Nanobody variants against thymidylate kinase

Target, thymidylate kinase from an Acidobacteriota bacterium: MGTLVALEGIDGSGKSTQASLLNDQLRDRGFDSVVFREPGDSVFGDKLRQQFRDGRTISAKEEARLFIEDRRIDVNENIRPALVAGKVVVMDRYYFSTMAYQGALGLNTYQLQKTNELFAPKPDLTLILDLPAETSAERIRAARGLPDSYEGTEYLRRVRELFLEFCGSDVVAVDAETEVGELSAKILRKVLAVVEGP

Starting nanobody, numbered sequentially along the chain: QVQLVESGGGLVQAGGSLRLSCAASGFLFSGYVMAWFRRAPGKEREFVAAIIGGSGYTFYTDSVKGRFTISRDHAKNTVSLQMNSLRPEDTAVYYCAAYSYPFGGGLLYLYWGQGTRVTVSA

All structures and binding effects here are computed estimates that only experiments could confirm.

Candidate 1. What does G54L+Y99R+Y101T do to the starting design? Result: It is predicted to destabilize the complex greatly. In the start, binder Tyr99 hydrogen-bonds to target Glu154 and the Gly152 backbone, while binder Tyr101 rests against target Tyr155 and Leu156. The variant cannot be placed reliably. Losing both rings may be costly, but so may adding bulk at binder Gly54, beside target Leu105 and Gly106.

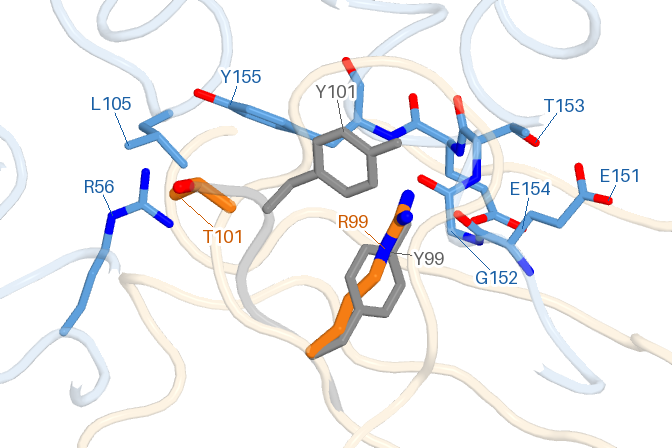
Y101T and Y99R laid onto the earlier pose near target Arg56, Glu154 and Tyr155, with old side chains gray, new ones orange and target residues blue. Here and below, any dashes link polar atoms that lie close in one sampled model; only those that persist from model to model count as bonds in the text.

Candidate 2. How does L28N+F103R+G105A compare with the start? Result: It scores far below. Binder Phe103 sits in a largely aromatic pocket that includes target Phe52, Phe67, Tyr101 and Arg93, and binder Leu28 leans on target Ile58. The binder's Gly105 backbone hydrogen-bonds to target Asp11 and Arg144. No dependable pose emerges. A charged arginine plausibly suits the pocket poorly, though the swaps cannot be judged separately.

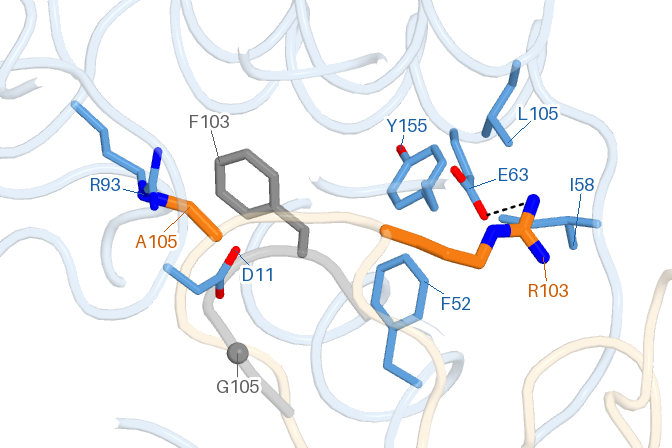
F103R and G105A with target Asp11, Phe52 and Arg93.

Candidate 3. What happens with P102G alone? Result: The swap is expected to hurt, so the start remains the current lead. Binder Pro102, in the CDR3 loop, lies against target Phe52. Glycine removes that ring and frees the backbone. Either could matter in this version of the loop, but the variant's contacts are uncertain.

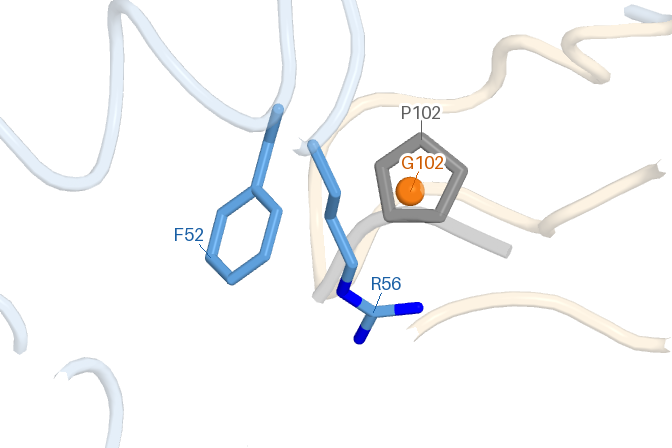
P102G with target Phe52 and Arg56.

Candidate 4. How does G31V+Y99K+Y109D fare? Result: The calculation strongly disfavors it. In the current lead, the backbone of binder Gly31 hydrogen-bonds to target Arg56, and binder Tyr109 to the backbone of target Arg53. The new binding mode is unresolved. As in candidate 1, a positive charge replaces binder Tyr99 near target Glu154, hinting that an opposite charge nearby is not enough, although other swaps cloud both comparisons.

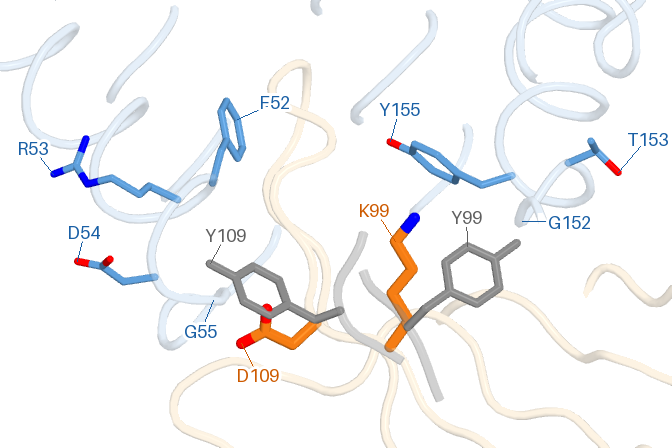
Y99K and Y109D laid onto the earlier pose, with target Arg53, Gly152 and Tyr155.

Candidate 5. What is the effect of L107E? Result: It is computed to be unfavorable. Binder Leu107 only grazes target Arg144. A glutamate might seem a natural partner for that arginine, but there is no trustworthy pose to support a salt bridge, and so faint an original contact does not explain the loss.

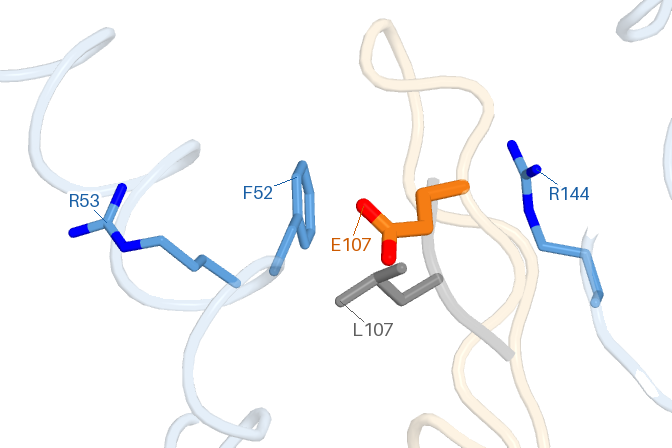
L107E with target Phe52, Arg53 and Arg144.

Candidate 6. Where does Y32Q+I52L+G54I rank? Result: It scores far below the current lead. Binder Ile52 nestles against target Tyr155 and Arg158, whereas binder Tyr32 and Gly54 hardly reach the target. With the variant's placement unclear, one can only infer that leucine fits differently at 52, or that the CDR2 loop needs glycine's small size and flexibility at 54.

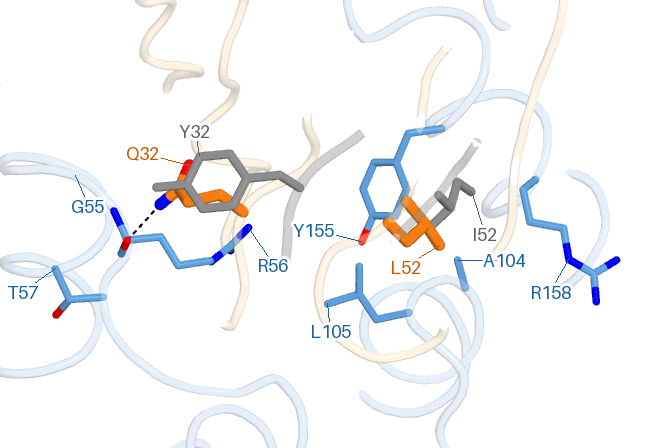
I52L and Y32Q with target Arg56, Tyr155 and Arg158.

Candidate 7. What does Y101P+P102G+L107E do? Result: It is predicted to stabilize the complex, and all three swaps carry forward into the current lead. Binder Pro101 keeps the backbone hydrogen bond to target Arg56 and the contact with target Tyr155, while binder Gly102 touches the target only lightly. Binder Glu107 bonds backbone to backbone with target Gly152, and binder Tyr109 does so with target Tyr150, also settling against that residue and Glu154. The binder gives up Phe47's contact with target Glu154 and Ser100's bond to target Arg56. Since P102G and L107E each hurt alone, the gain probably reflects a loop that rearranges as a whole. No single swap can be credited.

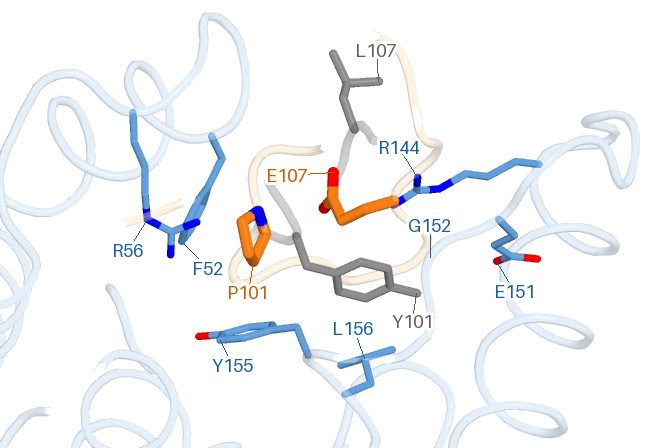
Y101P and L107E with target Arg56, Gly152 and Tyr155.

Candidate 8. How does G31N affect the current lead? Result: The calculation favors it, and it is kept. In the design from candidate 7, binder Gly31 merely brushes target Arg56 and Leu105. Asparagine hydrogen-bonds to the backbones of target Arg56 and Ile58. Its short amide side chain can both donate and accept hydrogen bonds, which likely helps anchor CDR1 to this target loop.

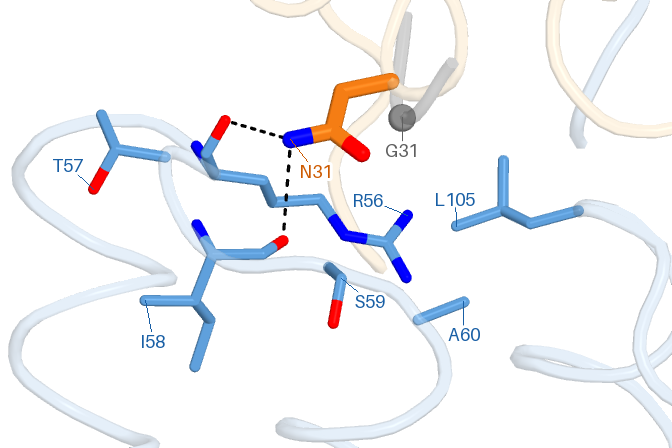
G31N with target Arg56, Thr57 and Ile58.

Candidate 9. What follows from Y57L? Result: This swap is expected to hurt badly. Binder Tyr57 lies against target Arg158, and a flat aromatic ring is a good partner for arginine's broad, charged end group. The leucine variant has no reliable placement, but the loss suggests that a hydrophobic side chain alone is not enough here.

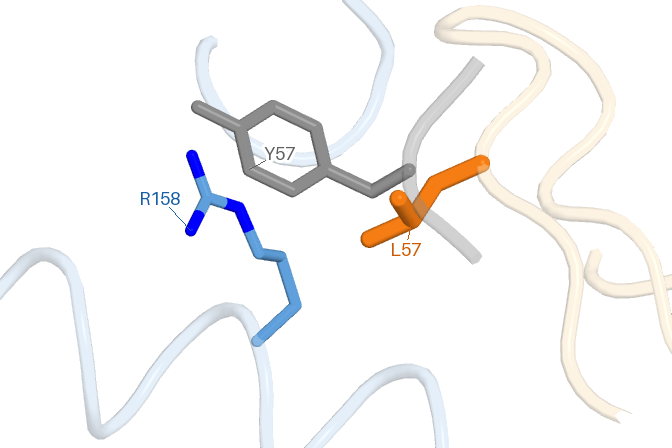
Y57L with target Arg158.

Candidate 10. How does G104E+G105S+Y109H compare? Result: It is computed to be strongly unfavorable. Binder Gly104 and Gly105 made only light contacts. The new Glu104 forms salt bridges with target Arg37 and Arg93 and a backbone hydrogen bond to target Asp11, but also brings its negative charge close to that aspartate. Binder Ser105 adds little, and His109 holds no lasting contact where tyrosine engaged target Tyr150, Glu151, Gly152 and Glu154. Binder Arg45 also loses target Tyr150, and binder Glu107 loses target Gly152. These losses and the charge repulsion apparently outweigh the salt bridges.

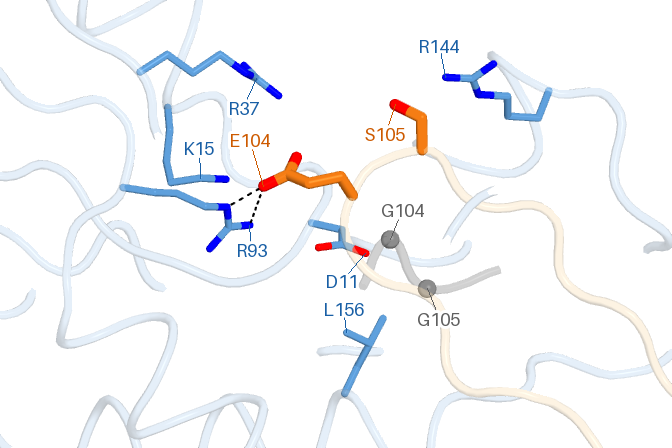
G104E and G105S with target Asp11, Arg37, Arg93 and Arg144.

Candidate 11. What about L28V+N31F+Y109M? Result: It scores far below the current lead. Phenylalanine cannot make binder Asn31's side-chain bonds to the target backbone, and methionine lacks the ring and hydroxyl that binder Tyr109 presents to target Glu154 and its neighbors. Those look like bigger sacrifices than shortening binder Leu28, now only loosely touching the target, but the pose is too uncertain to tell.

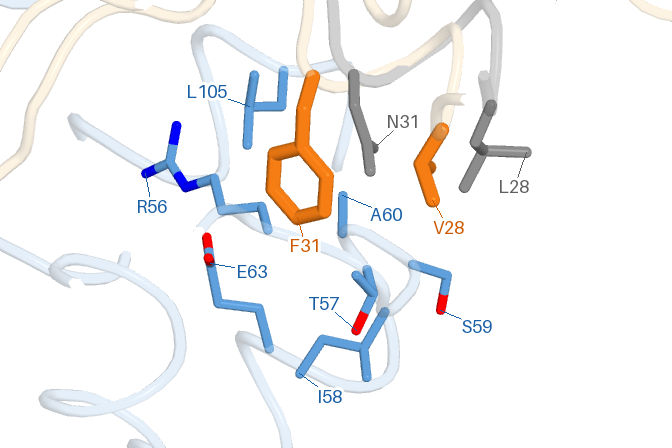
N31F and L28V with target Arg56, Ile58 and Ser59.

Candidate 12. What does F103I change? Result: It scores about level with the current lead, which keeps Phe103. Isoleucine retains the contacts with target Phe52 and Tyr101, including the hydrogen bond from its own backbone to the latter, but gives up packing against target Arg56 and Phe67. The pocket seems to accept a smaller hydrophobic side chain without a ring.

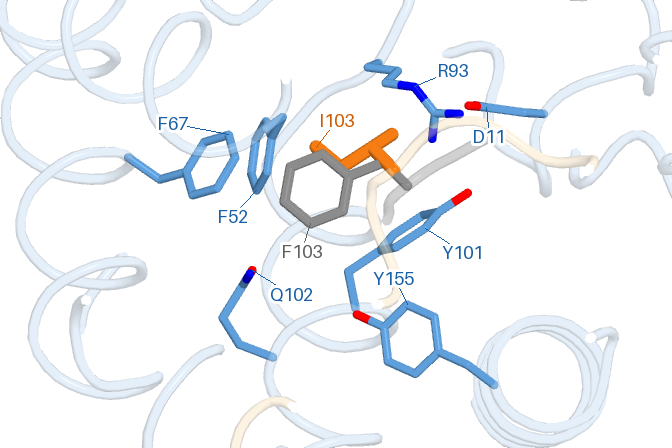
F103I with target Phe52, Phe67 and Tyr101.

Candidate 13. How does S55T+F59L+F103Y fare? Result: It is predicted to destabilize the complex severely. Binder Ser55 hydrogen-bonds to the backbone of target Ala104, and binder Phe59 covers target Glu154 and Arg157. The variant's position cannot be established. An added methyl at 55, a lost ring at 59 or a hydroxyl pushed into the pocket at 103 could each be responsible.

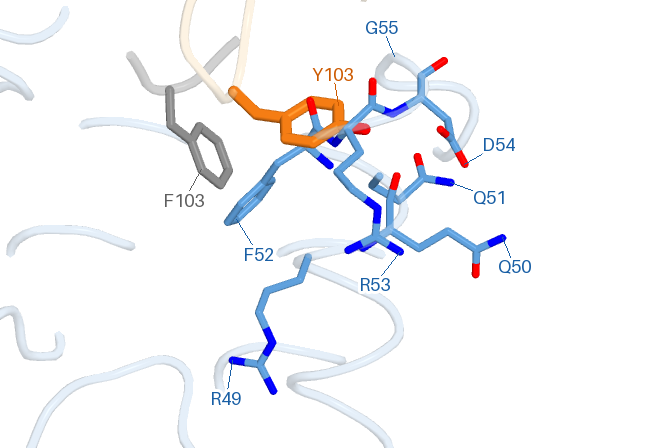
F103Y laid onto the earlier pose, with target residues Arg49 through Gly55.

Candidate 14. What is the effect of Y109F? Result: It is strongly disfavored by the calculation. Binder Tyr109 hydrogen-bonds to target Glu154 and, through its backbone, to target Tyr150. Without the hydroxyl the pose shifts, and Phe109 lies instead against target Arg53, Asp54 and Gly55. Binder Tyr99 picks up target Tyr150, but binder Arg45 and Trp112 lose it, and binder Glu107 loses its bond to target Gly152. The hydroxyl appears to hold this side of the interface in register.

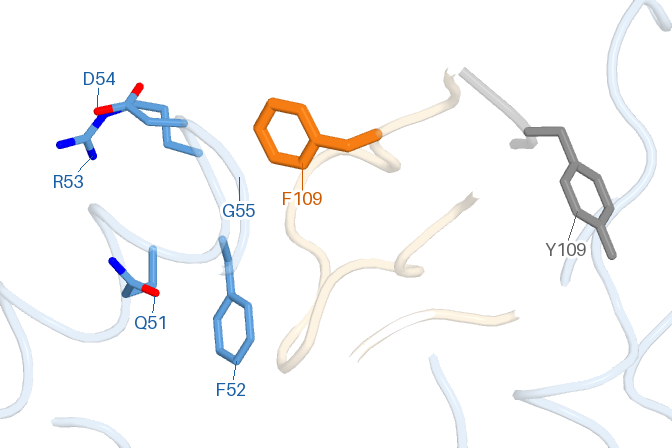
Y109F with the old binder laid onto the new pose, beside target Arg53, Asp54 and Gly55.

Candidate 15. Where does G54F rank? Result: It scores far below the current lead. Binder Gly54 only skims target Leu105 and Gly106, yet little contact need not mean spare room. No credible pose is available for phenylalanine, which may crowd the target or strain the CDR2 turn. Both readings fit candidates 1 and 6, which also put bulky residues here.

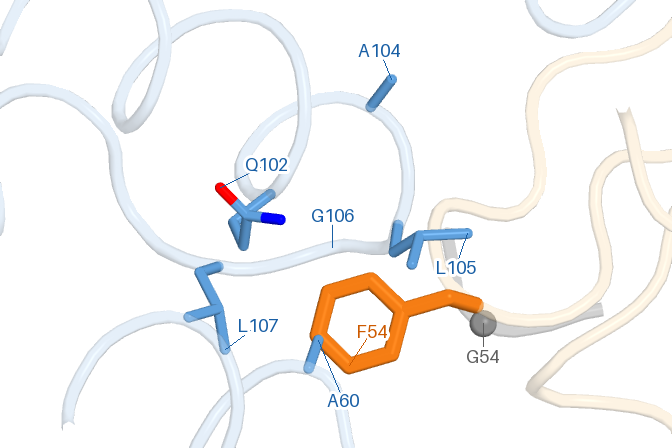
G54F laid onto the earlier pose, with target Ala104, Leu105 and Gly106.

Candidate 16. What happens with P101L? Result: The swap is computed to be highly unfavorable. Binder Pro101 meets target Tyr155 while its backbone bonds to target Arg56. Leucine is also hydrophobic, but its contacts cannot be assigned. Because the start accommodated tyrosine here beside Pro102, proline's rigidity may matter particularly once the next residue is glycine.

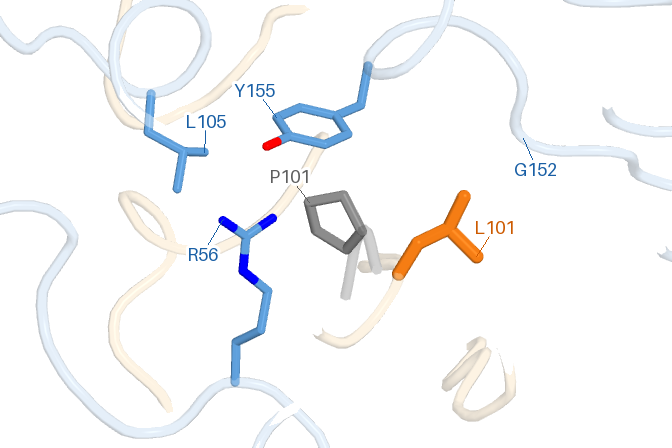
P101L laid onto the earlier pose, with target Arg56 and Tyr155.

The best design overall is candidate 8, which carries G31N+Y101P+P102G+L107E and scores far above the start, with a confidently predicted interface.

Its sequence: QVQLVESGGGLVQAGGSLRLSCAASGFLFSNYVMAWFRRAPGKEREFVAAIIGGSGYTFYTDSVKGRFTISRDHAKNTVSLQMNSLRPEDTAVYYCAAYSPGFGGGELYLYWGQGTRVTVSA

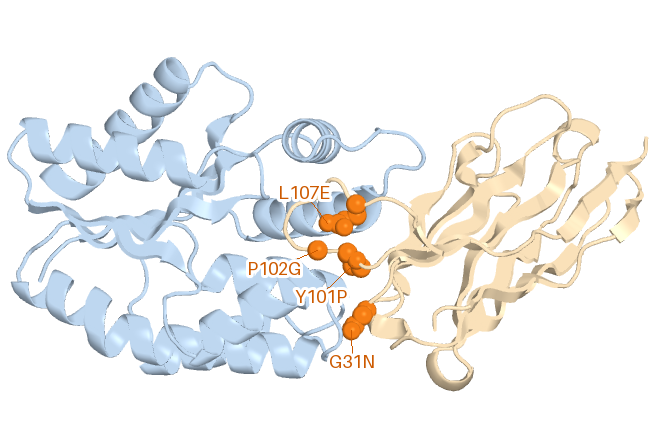
The whole final complex, with the target pale blue, the binder pale orange and side chains that differ from the start as orange spheres.

What does this target want from a binder? The predictions favor tyrosines at binder positions 99 and 109, hydrogen-bonding along the target stretch from Tyr150 to Tyr155, with the clearest evidence for the hydroxyl at 109. They favor a hydrophobic residue at 103, phenylalanine or isoleucine, against target Phe52 and Tyr101, and binder Pro101, Gly102 and Glu107 taken as a set. Outside CDR3, they favor asparagine at 31 to bond with the target backbone, tyrosine at 57 against target Arg158, and glycine at 54.

The predictions disfavor bulk at binder position 54, leucine at 57 or 101, and P102G or L107E made alone. Positive charges at 99 or 103 and a negative charge at 104 also look risky, although these appeared only alongside other swaps.